Interviewer: The target is lysozyme from a Solirubrobacterales bacterium: MRRLLPLLIAGIALLSLPSQSGAVTMATTKFVAGFEGFVSCPYADPAGHATIGYGHLLHYGPPTKADKRKWGCLTQAQALKLLRKDLRETEAEVFARIRGVRVNAPMVTALTSFAFNLGAGYLDFVPKRGTRPATNIARALRNGKYWRAAKQMLYFDGVIVGGKRYELAGLQIRRRKEHQLMARGIRTLKTGSANTDGNTSGGLGAG

The starting minibinder is: MEKYEKQLREAGVDPKEVMKSENPEEVFKFKLEGVLLENFPDDEESQEPAEKLQKEIYKIFKKYVKEYKKQ

The two are predicted to dock like this:
């Protein structure tokens, strides 16, 4: 895979606004870390941008000697702490887009992993594919259409390079694992049945 | 092998294209899931029937892979 969109995902991490959602779980952190690959010292990502740990963007443009002096080389435990910190921003963006939706821990992990990979704005993206009326993930969730939202996560399995869309097996695998986790979460809400007025603490919702 | 390929194509997944991937079993699962979800309603009662059908079609794919490796 010579041209990936990790650059766009890394750019969102630079919006380190304070989170109102509380602490990101270690389960979310470990799930995301399983996809992001660990590199201890500052390096250039595939797009040439300075990066460290589990895909933490340092800045646009190549890594510098100043990056090495400031950051050194992280242990895996240090990189996981940094990832957990980055995920707080992403999770807050997820909750802002699904305000009032009843969710639980598996759903939050799946949505946060999706948003970390693509950017949280993809929760509002209406893919061209799908049945009418067209919708996006966040809108489907707000309308109580949880299974439709889970299905829509699968449409994001590629990258656009030079105006052409390419499927990526790595994205397909990640989307399927995120979808499986989302589906498990939806099943554990079955007694609540996707009730929009059920945004209680059990779901870790933005409520 | 020709029998399994035909069955998989009728299910909506081209097994020859899937075998080009470095991880064909995971790619097959993804593509099959996509096809089945397009053919079932987006509701709770459709999930178990779709999963059962997916498992049955995946068994055919495993037989296809086994025969493919003998070539």
């Amino acid at each position: 895979m010579r041209r990936l969109l990790p650059l766009l995902i890394a750019g969102i991490a630079l919006l380190s606004l304070p989170s109102q959602s509380g602490a990101v779980t270690m389960a979310t952190t470990k799930f995301v870390a399983g996809f992001e690959g660990f590199v201890s010292c500052p390096y250039a990502d595939p797009a040439g941008h300075a990066t460290i740990g589990y895909g933490h963007l340092l800045h646009y443009g190549p890594p510098t000697k100043a990056d090495k002096r400031k950051w050194g080389c992280l242990t895996q435990a240090q990189a996981l702490k940094l990832l957990r910190k980055d995920l707080r921003e992403t999770e807050a963006e997820v909750f802002a887009r699904i305000r009032g939706v009843r969710v639980n821990a598996p759903m939050v992990t799946a949505l946060t992993s999706f948003a970390f990979n693509l950017g949280a704005g993809y929760l509002d993206f209406v893919p061209k594919r799908g049945t009418r009326p067209a919708t996006n993930i966040a809108r489907a969730l707000r309308n109580g259409k949880y299974w439709r939202a889970a299905k829509q996560m699968l449409y994001f399995d590629g990258v656009i390079v030079g105006g052409k869309r390419y499927e990526l097996a790595g994205l397909q695998i990640r989307r399927r694992k995120e979808h499986q986790l989302m589906a498990r979460g939806i099943r554990t809400l079955k007694t609540g049945s996707a009730n929009t007025d059920g945004n209680t603490s059990g779901g870790l919702g933005a409520g | 092998m020709e029998k399994y390929e035909k069955q998989l194509r009728e299910a909506g997944v081209d097994p020859k294209e899937v075998m080009k991937s470095e991880n064909p079993e995971e790619v097959f699962k993804f593509k099959l899931e996509g096809v089945l979800l397009e053919n079932f309603p987006d509701d709770e009662e459709s999930q178990e029937p779709a999963e059962k059908l997916q498992k049955e079609i995946y068994k055919i794919f495993k037989k296809y892979v086994k025969e493919y490796k003998k070539q």

All structures and outcomes here are computed predictions, with no experimental confirmation.

What do the binder substitutions E33D and Q47F do?

Designer: The mutant is predicted to bind far worse. In the starting design, our baseline, Glu33 on helix 3 forms a salt bridge with target Arg176 and a hydrogen bond with target His179, while Gln47 on helix 4 rests against target Trp147. The shorter aspartate may fall short of its partners, but the mutant has no reliable placement, and either substitution could be responsible.

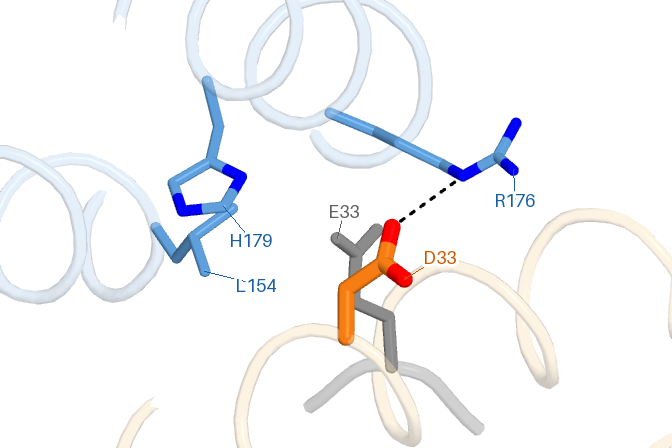
E33D near target Leu154, Arg176 and His179, with the old side chain gray, the new one orange and target residues blue. Throughout, dashed lines are the polar contacts of just the one model drawn; the text goes by what most predictions agree on, which may be fewer bonds.

Interviewer: How about L37Y, E38S and D42S?

Designer: Predicted affinity is far lower. In the baseline, Leu37 touches target Lys151 and makes a backbone hydrogen bond with it, Glu38 hydrogen-bonds to target Tyr155, and loop residue Asp42 pairs with that same lysine. The mutant's position is uncertain, so I can't say which contacts survive.

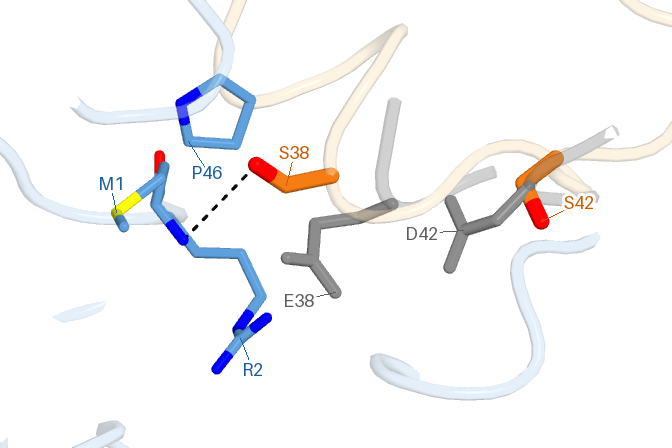
E38S and D42S with target Met1, Arg2 and Pro46, the old binder overlaid on the new pose.

Interviewer: And E38F alone?

Designer: It ranks lower. Phenylalanine cannot replace the glutamate's hydrogen bond to target Tyr155, a plausible reason, though the modelled complex is too uncertain to confirm it.

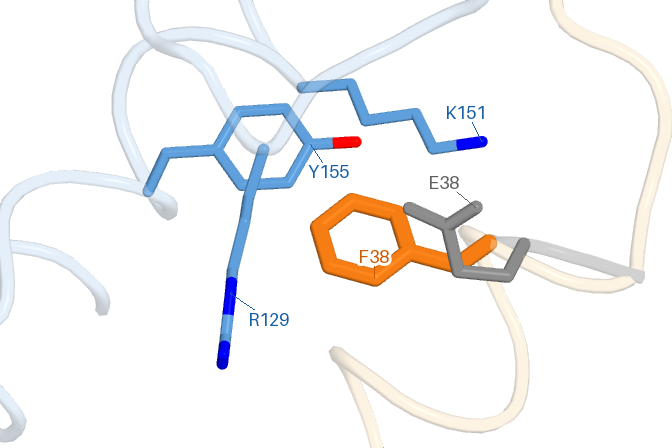
E38F with target Arg129, Lys151 and Tyr155.

Interviewer: What happens with L37E and Q47Y?

Designer: That mutant is predicted to bind worse. It puts a charge where leucine lay against target Lys151, and a bulky ring where glutamine met target Trp147. Both pairings sound reasonable, yet no convincing binding mode emerges.

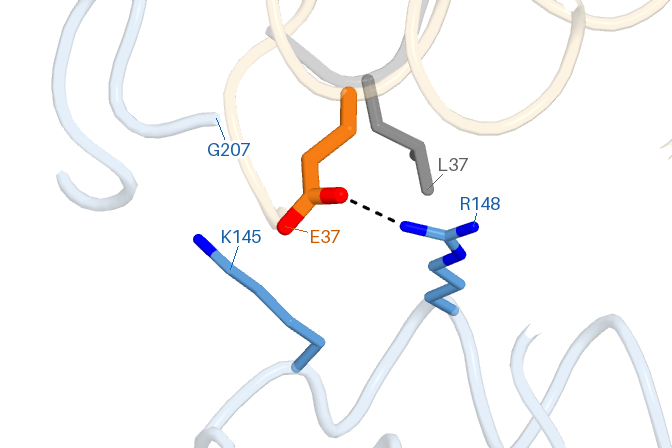
L37E with target Lys145, Arg148 and Gly207, the old binder overlaid on the new pose.

Interviewer: What does G34K do?

Designer: It ranks far higher and becomes the baseline. Gly34, in helix 3, had no consistent target contact, whereas the lysine lies against target Tyr155. Its long side chain probably fills unused space, and replacing glycine may also steady the helix.

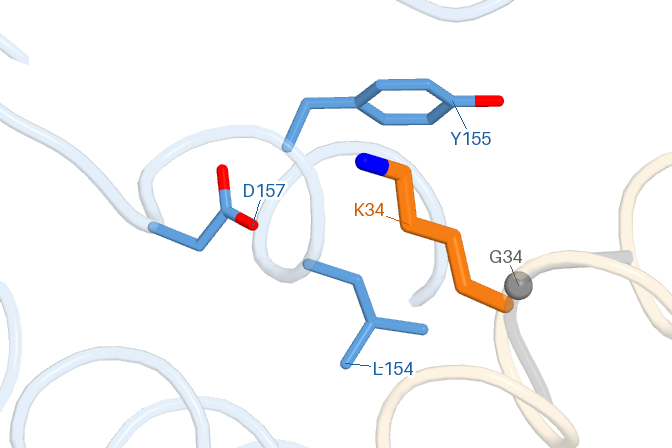
G34K with target Leu154, Tyr155 and Asp157.

Interviewer: How does Q47E fare on that baseline?

Designer: Predicted affinity is much lower. Glu47 still touches target Trp147, and binder Phe40 gains a backbone hydrogen bond with target Lys151, but binder Glu44 loses its hydrogen bond to that tryptophan. An extra negative charge between the binder's Glu44 and Glu51 may disturb this part of helix 4.

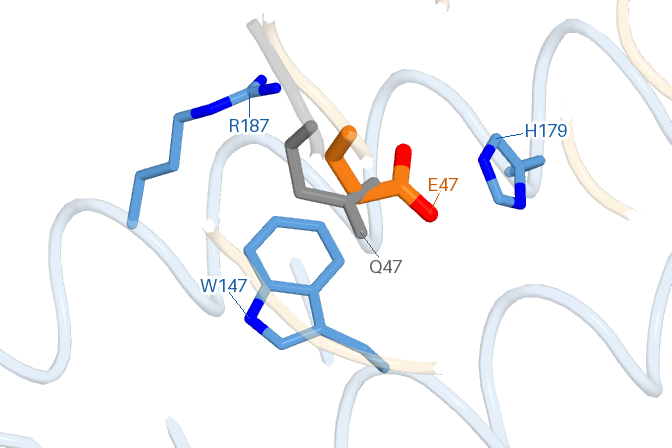
Q47E with target Trp147, His179 and Arg187.

Interviewer: What about K29E, K31W and L37Q?

Designer: The mutant ranks far lower. Binder Lys29 sits close to the like charge of target Arg176, so glutamate could suit that spot. However, K31W removes the salt bridge to target Glu167, and L37Q makes the side chain beside target Lys151 polar. Those costs may dominate, but there is no dependable structure to check.

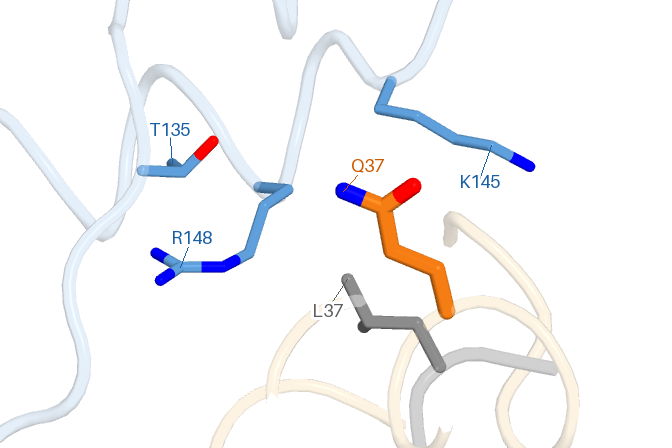
L37Q with target Thr135, Lys145 and Arg148, the old binder overlaid on the new pose.

Interviewer: And V27E, F40R and E44N?

Designer: Together they are predicted to bind much worse. In the baseline, Val27 meets target Ala169, Phe40 grazes target Lys151, and Glu44 hydrogen-bonds to target Trp147. Charging a small hydrophobic contact or bringing arginine near lysine could hurt, though the mutant's placement is unresolved.

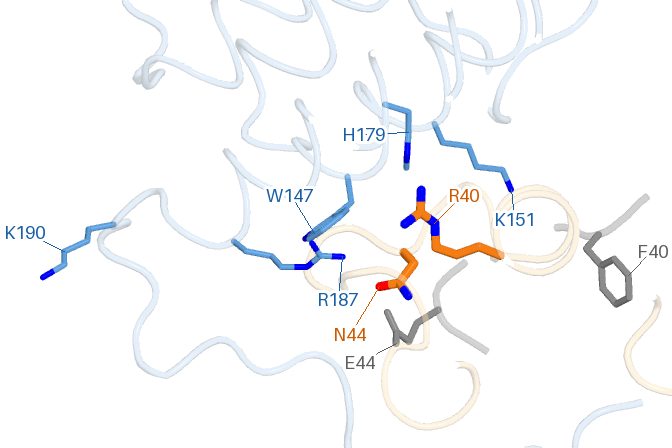
E44N and F40R with target Trp147, Lys151, His179, Arg187 and Lys190.

Interviewer: What is the effect of E22K?

Designer: Predicted affinity is lower. Neither side chain at this loop position keeps in touch with the target, so the contacts don't explain the drop.

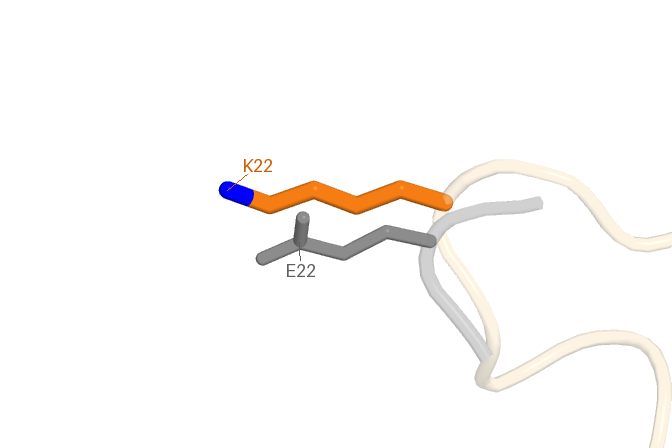
E22K, with no target residue close enough to be drawn.

Interviewer: How do F30Y and F40L compare?

Designer: This mutant is predicted to bind better and becomes the baseline. On helix 3, Tyr30 keeps the ring's packing against target Leu154, Asp157, Gln172 and Arg176, adding hydrogen bonds to Asp157 and the backbone of Leu154. Binder Leu40, like the phenylalanine before it, only brushes target Lys151. The new bonds may help, but neither substitution appears alone.

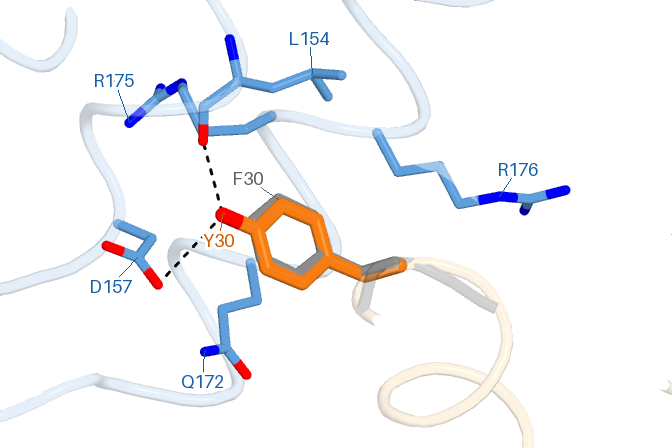
F30Y with target Leu154, Asp157, Gln172, Arg175 and Arg176.

Interviewer: What follows from Y30W and Q47V?

Designer: Much lower predicted affinity. Tryptophan may be too large for the tyrosine's site, while valine offers less reach toward target Trp147 and suits a helix less well. Without a trustworthy pose, both remain guesses.

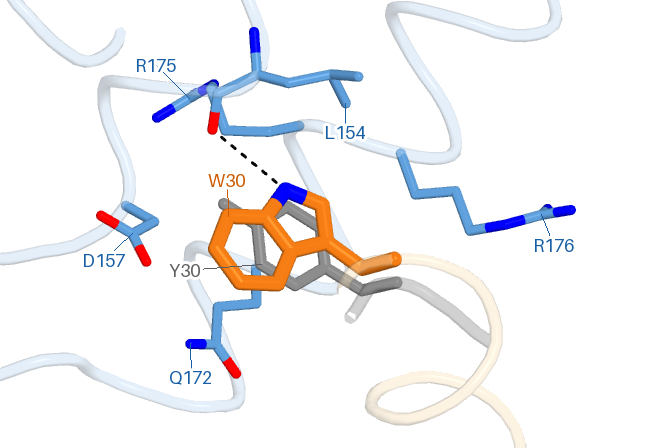
Y30W with target Leu154, Asp157, Gln172, Arg175 and Arg176.

Interviewer: And the loop substitutions N23S and D42W?

Designer: They rank far lower. In the baseline, Asn23 touches target Ile173, and Asp42 lies against target Trp147 and Arg148, with salt bridges to Arg148 and Lys151. Tryptophan may crowd that patch and serine may loosen the isoleucine contact, but the mutant finds no clear position.

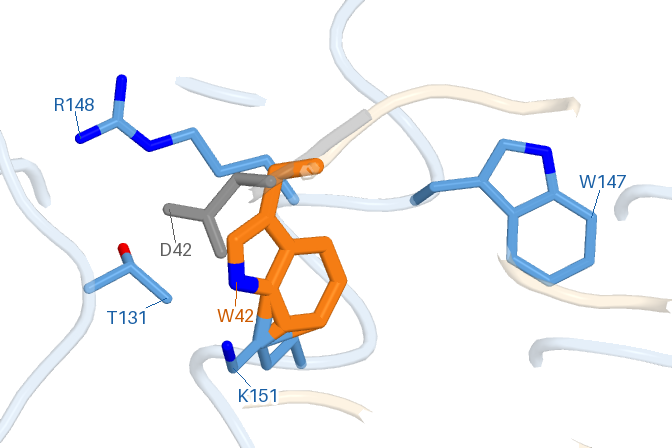
D42W with target Thr131, Trp147, Arg148 and Lys151.

Interviewer: What about Y30H by itself?

Designer: It is predicted to bind far worse, and its placement becomes unreliable. The smaller, more polar histidine probably cannot reproduce the tyrosine's packing between target Leu154 and Arg176. As a lone substitution, it shows how sensitive position 30 is.

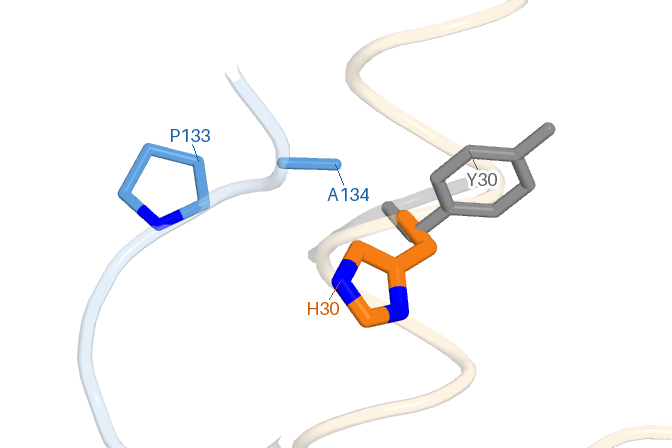
Y30H with target Pro133 and Ala134, the old binder overlaid on the new pose.

Interviewer: How does the mutant with Y30N, D42W and D43W do?

Designer: It ranks much lower. It gives up the ring at position 30 and the salt bridges of Asp42, and adds bulk where Asp43 only skimmed target Trp147. Losing the ring may be enough, judging from Y30H, but no credible complex is predicted.

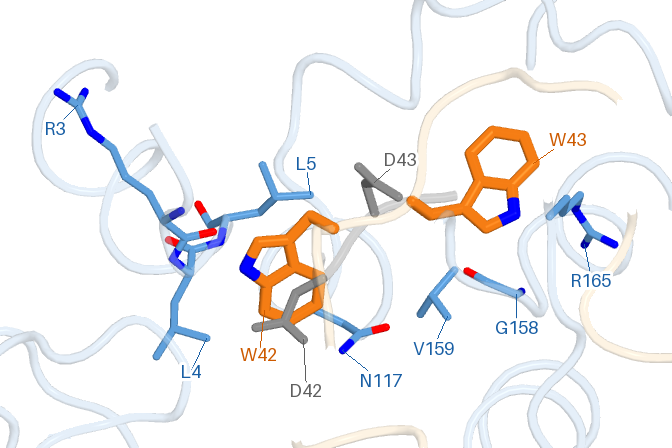
D42W and D43W with target residues including Arg3, Leu4, Asn117 and Arg165, the old binder overlaid on the new pose.

Interviewer: What of K29L, Y30F and P49L?

Designer: Predicted affinity is higher, and all three enter the baseline. Leu29 keeps the contact with target Arg176 without lysine's repelling charge. Phe30 loses the tyrosine's hydrogen bonds but retains its packing. Position 49 has no lasting target contact either way, though removing proline may stabilize helix 4. Elsewhere, binder Lys34 gains a salt bridge with target Asp157, and Leu40 a backbone hydrogen bond with target Lys151. No single substitution can take the credit.

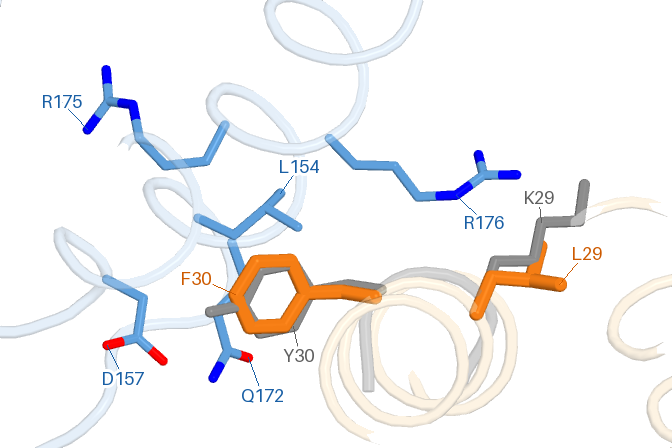
Y30F and K29L with target Leu154, Asp157, Gln172, Arg175 and Arg176.

Interviewer: And F30K with Q54K?

Designer: That mutant is predicted to bind much worse. The binder shifts to a different pose, with Lys30 against target His49 and Tyr60. Binder position 54 loses its faint contact with target Arg176. A positive charge is probably a poor replacement for the ring beside that arginine, although Q54K may contribute.

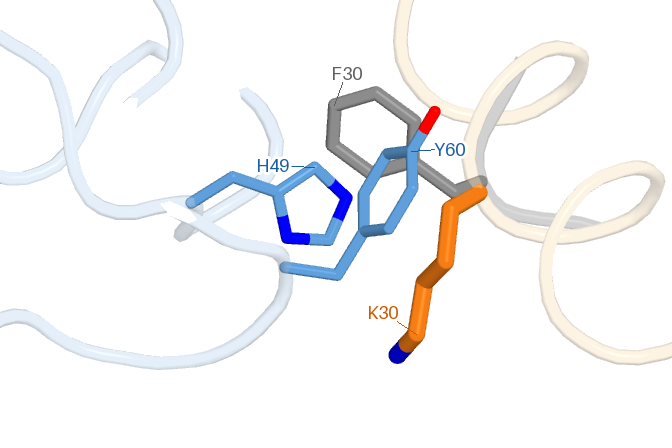
F30K with target His49 and Tyr60, the old binder overlaid on the new pose.

Interviewer: What does D42S do alone?

Designer: It ranks about the same, so the baseline keeps Asp42. Serine still sits against target Trp147 and Arg148, and a hydrogen bond to target Lys151 replaces the salt bridge. The charge seems dispensable, suggesting that the earlier loss with L37Y, E38S and D42S owes more to the other substitutions, though the baseline differs.

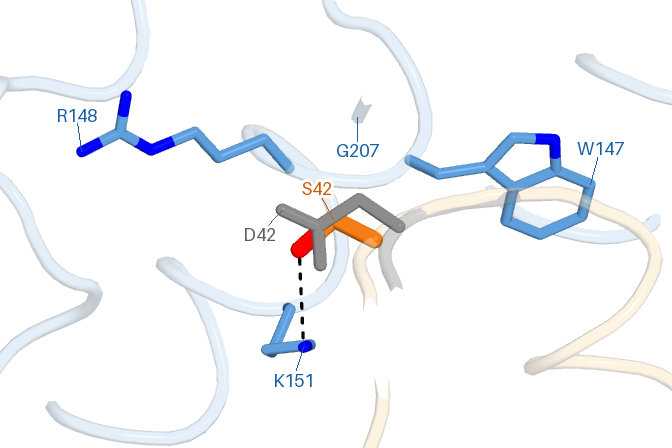
D42S with target Trp147, Arg148, Lys151 and Gly207.

Interviewer: Which design ranks highest overall?

Designer: The one carrying K29L, G34K, F40L and P49L, which is predicted to bind far better than the start: MEKYEKQLREAGVDPKEVMKSENPEEVFLFKLEKVLLENLPDDEESQELAEKLQKEIYKIFKKYVKEYKKQ

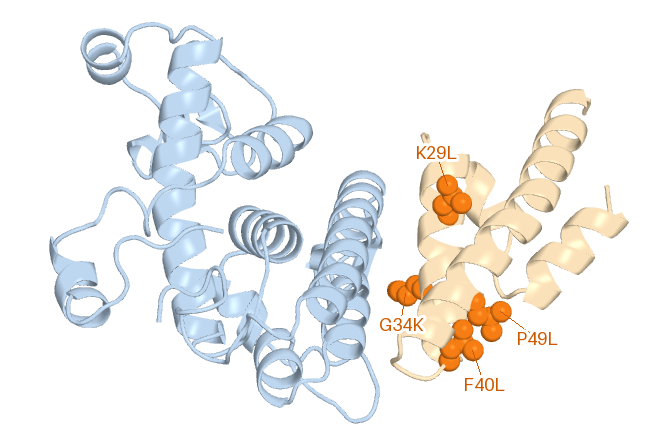
The whole final complex, with the target pale blue, the binder pale orange and side chains that differ from the start as orange spheres.

Interviewer: What does this target want from a binder?

Designer: The predictions favor an interface centered on binder helix 3, with phenylalanine or tyrosine at position 30 against target Leu154, Asp157, Gln172 and Arg176. Lysine at 34, near target Tyr155 and Asp157, gives the clearest individual gain. The best design also has leucines at 29 and 37, against target Arg176 and Lys151, though neither is tested alone.

Around these, it pairs binder Lys31 with target Glu167, Glu33 with target Arg176, Glu38 with target Tyr155, and Glu44 and Glu51 with target Lys190 and Arg187. Beside target Trp147, the predictions favor neutral glutamine at 47 and a small polar residue at 42.

They disfavor histidine at 30, glutamate at 47, phenylalanine at 38 and lysine at 22. Tryptophan at 30 or 42, and asparagine or lysine at 30, also look worth avoiding, though that evidence comes only from combined substitutions.